User: What is the target?

Expert: It is an SH3 domain-containing protein from Streptomyces. All structures and binding effects discussed here are computed, not measured.

User: Here is the target sequence: MKSVVRRRGAIVAALSAGALALATGNASAANALIHVTSGAGAGVYNTTHTRFGKVGIPDLGFGDAIVADCWDRGDNLSNHGNVWYHTVSERYTAGTGQELFVTGWTYGAYVDGNEAFHSGDIPEC

And the starting nanobody: EVQLVESGGGLVQPGGSLRLSCAASGRTFSIYAMAWYRQAPGKGRELVAGIFDNGNAFYADSVKGRFTISRDNAKNTLYLQMNSLRPEDTAVYYCAAIEHERYGRLLDDDKNWDYWGQGTLVTVSS

In silico complex, binder last:
């Protein structure tokens, strides 16, 4: 399951449209907690194009989580689409339990099958 | 926006070394990827080296092993150490920057970088 709210003490469920008189500003700063539900293994990359390499931290697997703040287009891996999550922290919940605050990019299909993208949980960058 | 000013260019003999600097001002340096591009007379502008905000670097094949890109985020300065210089390294060298959120662009294409310096001339000649 995924959370659409930051862990820093605010629980904001996906509210019905207009319930909070949504801010009409152009900058969305809300980060989303996204659980890794894919078994493919999600690398954390320097860009949305894999030829520029990974940032150098372990791949995220099923049961881990990321915090992301926006999505952008990039490489289409194995025909699973071109959606990438701008990742600002990594939680290795299924492994060591460590949280890292390393900025990078994760391939949405290998994180949660693009569910956060389709649900509108994070804005386009 | 960020402003970029290159320095350190000059005349050097083949086999020599130079260190280029790029001073950044106006915005927090640590949110940018930075790159060096170069343009030889009559040629297009080509990537030399890039460095992400996290310090990871990438290089054009023609300079791997000879050039080293680095950054000092506390001093808002990008560097290019150029060793074993060859006449074909003669070019105007440009500093470029792009914000982290725009890394969805291909970063080996000069058209995808948002901020540029004025350039500094490096001449490698006997």

Where do they meet?

Expert: The modelled site includes target loop residues Asn46 to His49, Arg51, Phe52, Val55 and Thr103, plus strand residues His86 and Trp105. The binder uses CDR2 and CDR3. Numbering is sequential along each chain, with no antibody scheme, and both chains have a Phe52.

User: Binder Phe52, in CDR2, rests against target Asn46, Thr47 and Phe52. Does F52L make a weaker binder?

Expert: Yes, far weaker in the prediction. No reliable pose emerges. Leucine probably cannot replace the ring's broad, flat surface.

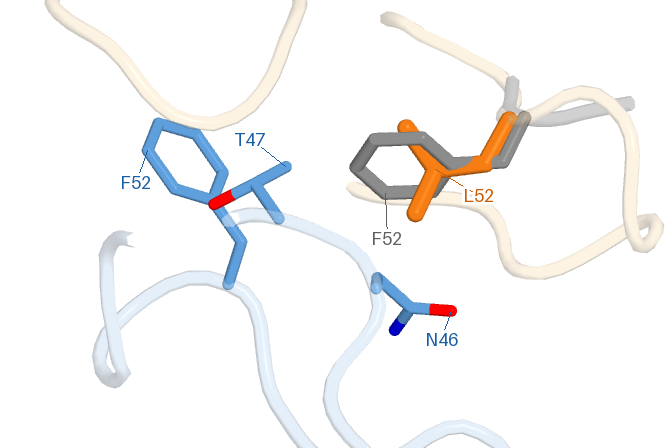
F52L is laid onto the earlier pose, with the old side chain gray, the new one orange, and target Asn46, Thr47 and Phe52 blue. Each close-up shows one of several predicted models, with close polar atoms joined by dashes; the text follows the consensus of the predictions, so the two can differ.

User: Binder Asn54, in CDR2, hydrogen-bonds to target Asn46. Is binding preserved with N54Y?

Expert: No, predicted binding is reduced. Tyr54 meets target Thr103 instead, and the pose shifts. Binder Tyr103 trades target Thr47 for Cys125, the two Phe52 rings part, and binder Asn56 loses its bond to target Val55. The bulkier residue seems to displace CDR2.

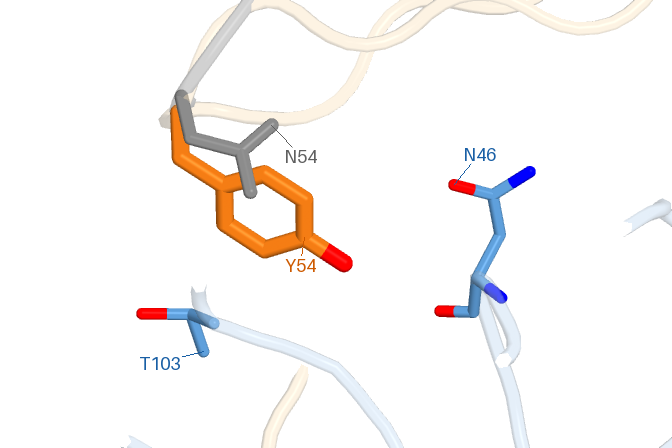
N54Y is shown with target Asn46 and Thr103, the old binder laid onto the new pose.

User: Binder Tyr103, in CDR3, lies against target Thr47 and Trp105. Does Y103I reduce binding?

Expert: Yes, predicted binding falls sharply. The complex cannot be placed with confidence; branched isoleucine may lack the ring's reach.

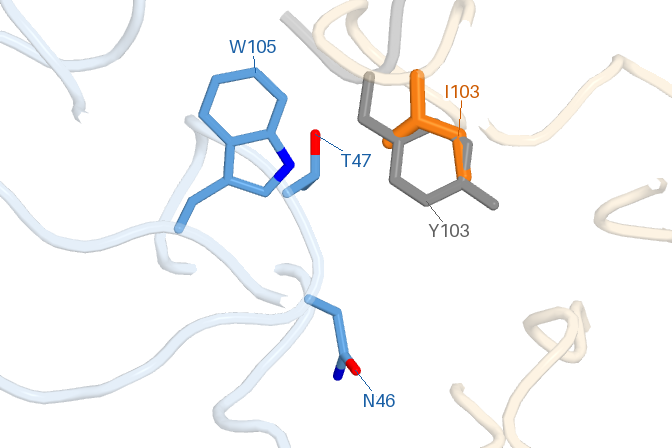
Y103I is shown with target Asn46, Thr47 and Trp105.

User: Binder His100 hydrogen-bonds to target His86 and touches Thr103, while binder Gly104's backbone bonds to target Thr48. Sort H100Q plus G104S: stronger, weaker or no change?

Expert: Essentially no predicted change, so the start remains the incumbent. Gln100 has no lasting contact, but Ser104 touches target Thr48, hydrogen-bonds to Asp72 and makes a backbone bond with His49. Gains may offset losses.

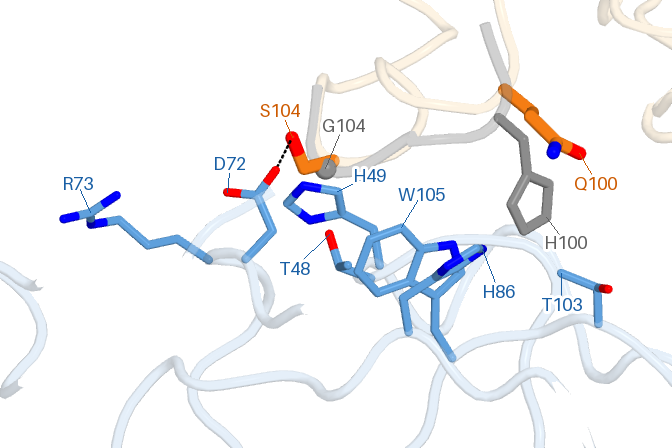
H100Q and G104S are shown with target Thr48, His49, Asp72, His86 and Thr103.

User: Back at binder Phe52, against target Asn46, Thr47 and Phe52, is F52Y deleterious?

Expert: Yes, it is predicted to be severely deleterious, leaving no dependable pose. Since leucine also loses, this spot may need a ring yet be unable to accommodate a hydroxyl.

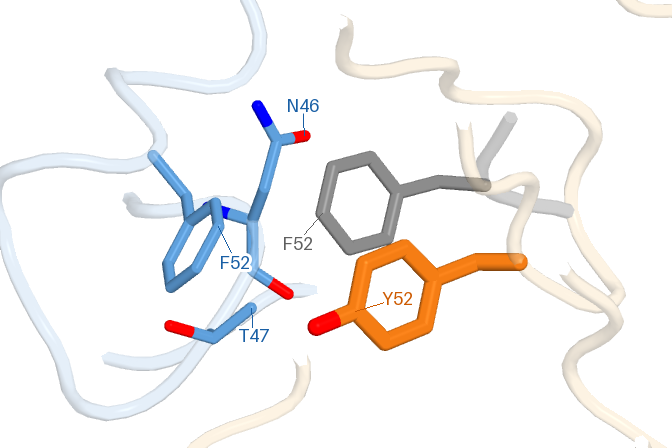
F52Y is shown with target Asn46, Thr47 and Phe52.

User: Binder Asn54 bonds to target Asn46, and binder Leu106 touches target His49. How does N54W with L106Y fare against the incumbent?

Expert: It is predicted to fare far worse, with no convincing arrangement. Either larger ring could crowd the interface, but this design cannot separate them.

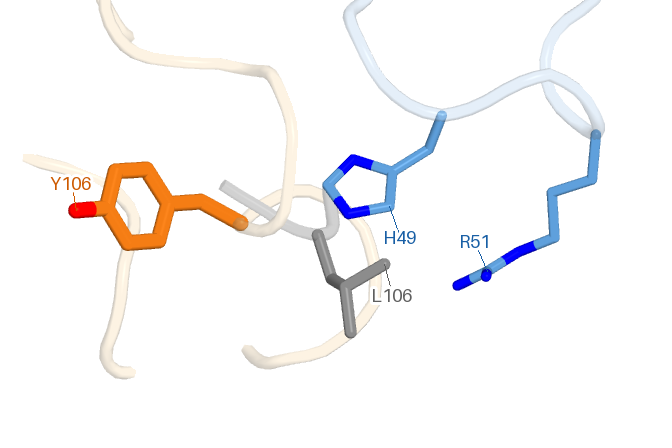
L106Y is laid onto the earlier pose beside target His49 and Arg51.

User: Binder Asp108 forms a salt bridge with target Arg51 and touches target Phe52. Does D108S weaken the binder?

Expert: Yes, modelled binding is much weaker, and the pose is uncertain. Short, neutral serine cannot pair with arginine's charge, which likely explains the loss.

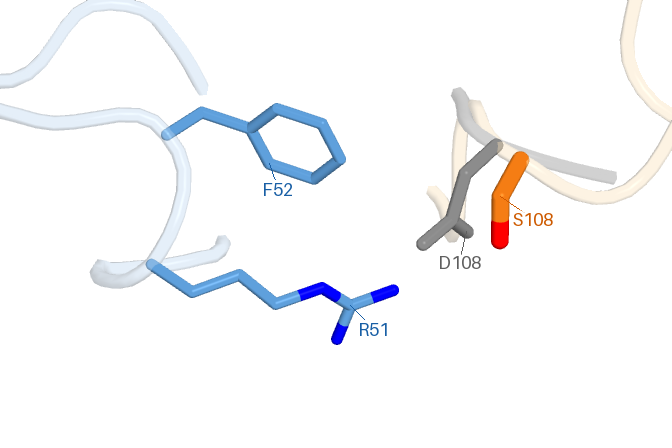
D108S is laid onto the earlier pose beside target Arg51 and Phe52.

User: Binder Asn56 hydrogen-bonds to target Asn46 and Val55's backbone, and binder Leu107 touches target Phe52. Is binding preserved with N56V plus L107Y?

Expert: Preserved and greatly improved in the prediction, making this the incumbent. Val56 only grazes target Asn46, Phe52 and Lys54, while Tyr107 spans target Thr47 and Phe52. Binder Arg102 gains a salt bridge to target Asp69 and contact with His86, and binder Tyr103 reaches target Cys125. Binder Phe52 and Tyr103 leave target Thr47, and Gly104 loses its bond to target Thr48. The broader tyrosine may help reseat CDR3, but neither swap can be credited alone.

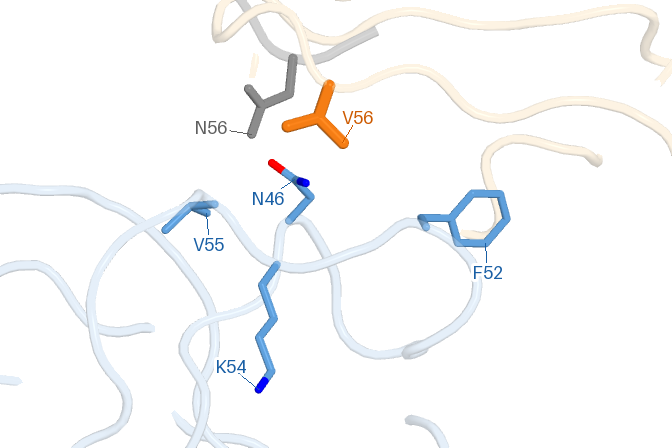
N56V is shown with target Asn46, Phe52, Lys54 and Val55.

User: Binder Arg105 bonds through its backbone to target Thr47. Does R105L reduce binding?

Expert: No, it increases predicted binding, and the swap joins the incumbent. Leu105 keeps the backbone bond, and both it and binder Glu101 now touch target Arg6. Leucine may suit that arginine's hydrocarbon stem while removing charge repulsion.

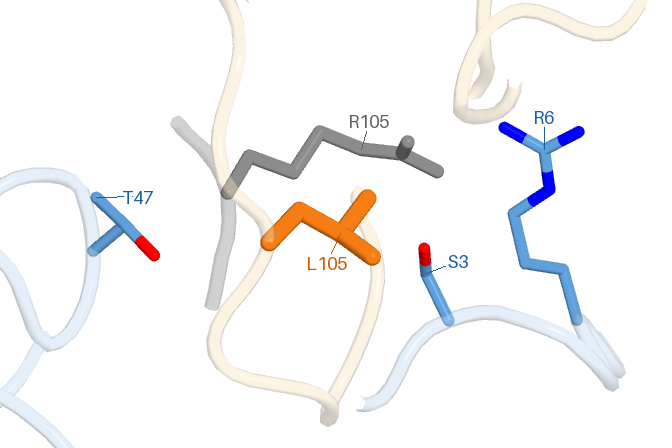
R105L is shown with target Ser3, Arg6 and Thr47.

User: Binder Phe52 now touches target Asn46 and Phe52, while binder Asp109 has no stable contact. Is F52L plus D109R stronger, weaker or unchanged?

Expert: Much weaker, as computed, with no trustworthy pose. F52L was damaging alone and may suffice here; the charge reversal's share is unknown.

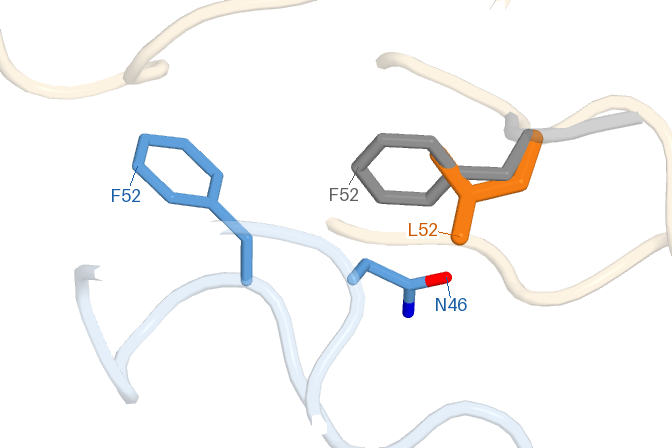
F52L is laid onto the earlier pose beside target Asn46 and Phe52.

User: Binder Glu99 makes no persistent target contact. Is E99L deleterious?

Expert: Yes, strongly so in the prediction. Leu99 finds no regular partner either, but the pose moves. Binder Tyr103 gains target Cys70 and Trp105, while binder Glu101, Arg102 and Gly104 lose target Arg6, His86 and Asp72, respectively. Position 99's own contacts do not explain this; glutamate may support the loop's shape or charge balance.

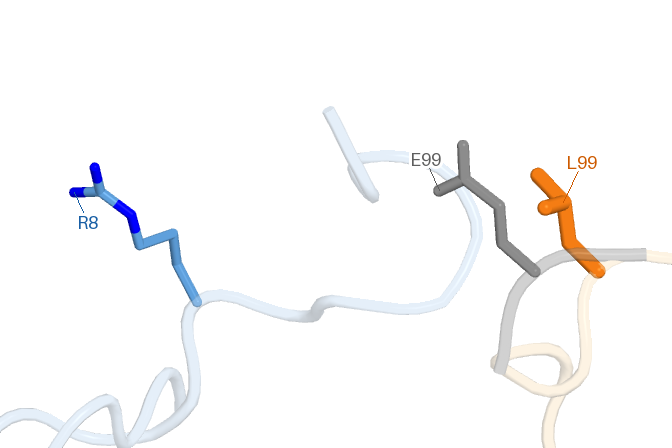
E99L is shown with target Arg8.

User: Binder Asn54 still bonds to target Asn46. How does N54Q compare with the incumbent?

Expert: It is predicted to fare far worse and has no well-defined pose. Glutamine keeps the amide but adds a carbon, so, as with the larger rings, size may be the problem.

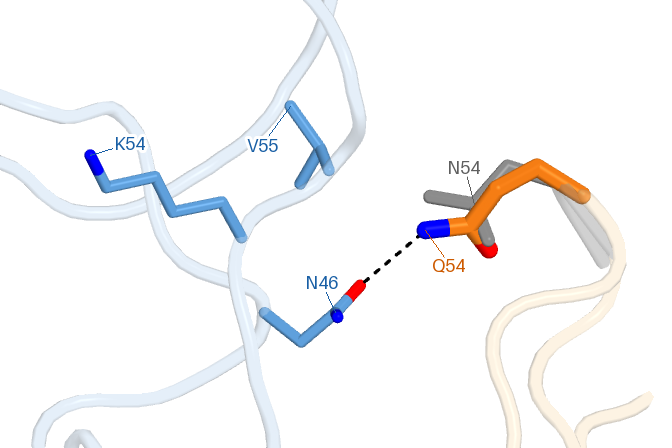
N54Q is shown with target Asn46, Lys54 and Val55.

User: Binder Gly104 and Leu105 make backbone bonds to target Asp72 and Thr47, respectively, and the leucine touches target Arg6. Does G104S with L105S make a weaker binder?

Expert: Yes, it is expected to be far weaker, and no clear binding mode appears. Serine may give up nonpolar contact at 105 or restrict the turn at 104, though G104S was tolerated earlier alongside H100Q.

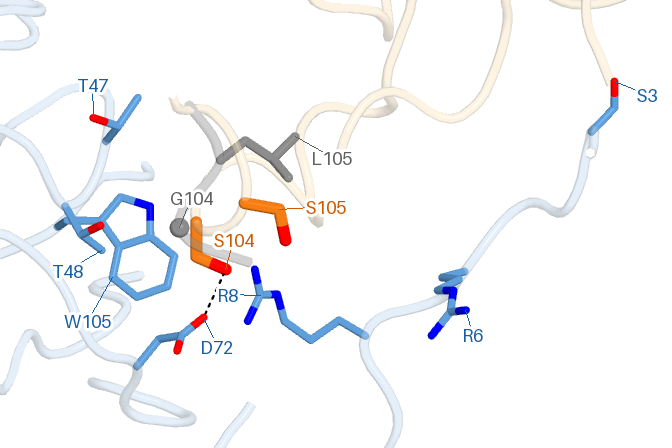
G104S and L105S are shown with target Arg6, Thr47, Thr48 and Asp72.

User: With binder Leu105 contacting target Arg6 and Thr47, is binding preserved in L105G?

Expert: No, modelled binding is reduced. The backbone bond to Thr47 survives, but this residue's Arg6 contact disappears, as does binder Gly104's bond to target Asp72. Leucine probably both supplies surface and steadies the loop.

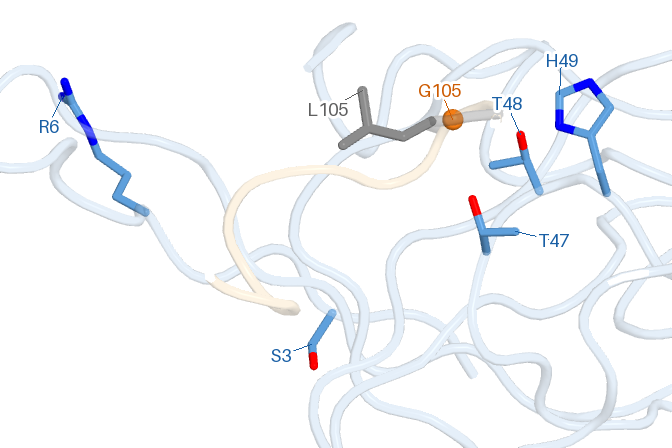
L105G is shown with target Ser3, Arg6, Thr47, Thr48 and His49.

User: Binder His100 now just brushes target Thr103. Does H100K reduce binding?

Expert: Yes, predicted binding drops greatly, leaving the pose unresolved. So faint a contact hardly explains that; added positive charge may be unwelcome near the target's arginines.

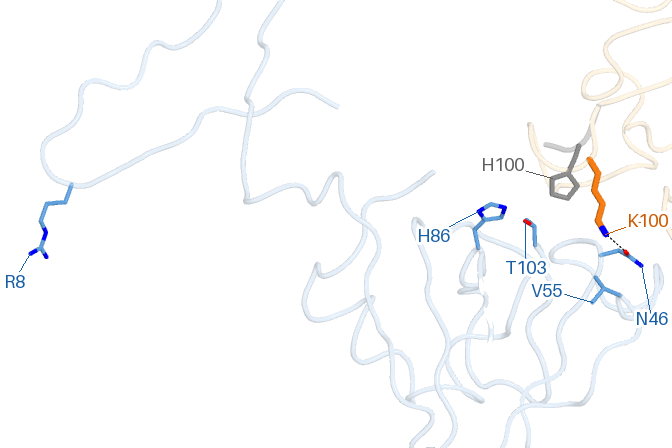
H100K is shown with target Arg8, Asn46, Val55, His86 and Thr103.

User: Which design is best overall?

Expert: The one carrying N56V, R105L and L107Y: EVQLVESGGGLVQPGGSLRLSCAASGRTFSIYAMAWYRQAPGKGRELVAGIFDNGVAFYADSVKGRFTISRDNAKNTLYLQMNSLRPEDTAVYYCAAIEHERYGLLYDDDKNWDYWGQGTLVTVSS

It is predicted to bind far better than the start, with moderate confidence in its interface.

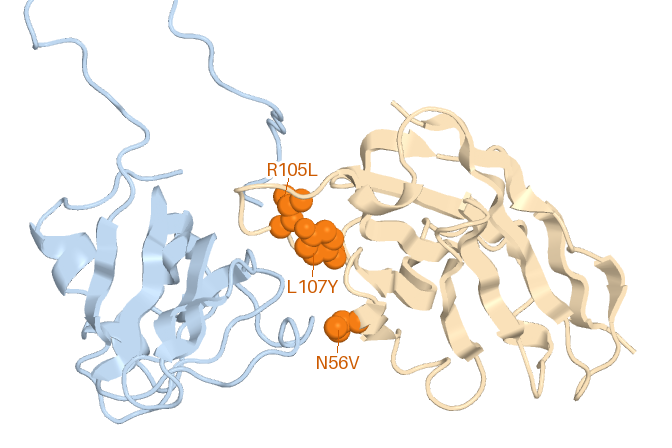
The final complex shows the target in pale blue and the binder in pale orange, with side chains that differ from the start as orange spheres.

User: What does this target want from a binder?

Expert: The predictions favor aromatic rings around target Phe52, supplied by binder Phe52, Phe58 and Tyr107, the last introduced together with Val56. They favor a short amide at binder 54 for target Asn46, and an acid at 108 for target Arg51. Target Arg6 is met by nonpolar Leu105, along with binder Ile98, Glu101 and a salt bridge from Asp114. In the rest of CDR3, Arg102 lies against target Cys70 and His86, aromatic Tyr103 against Cys125 and Leu106 against His49, while backbone bonds reach target Asp72 and Thr47.

In the binder, the predictions disfavor leucine or tyrosine at 52, larger residues at 54, isoleucine at 103, tiny residues at 105 and serine at 108. They also disfavor leucine at 99 and lysine at 100, so a residue with little target contact is not necessarily free to change.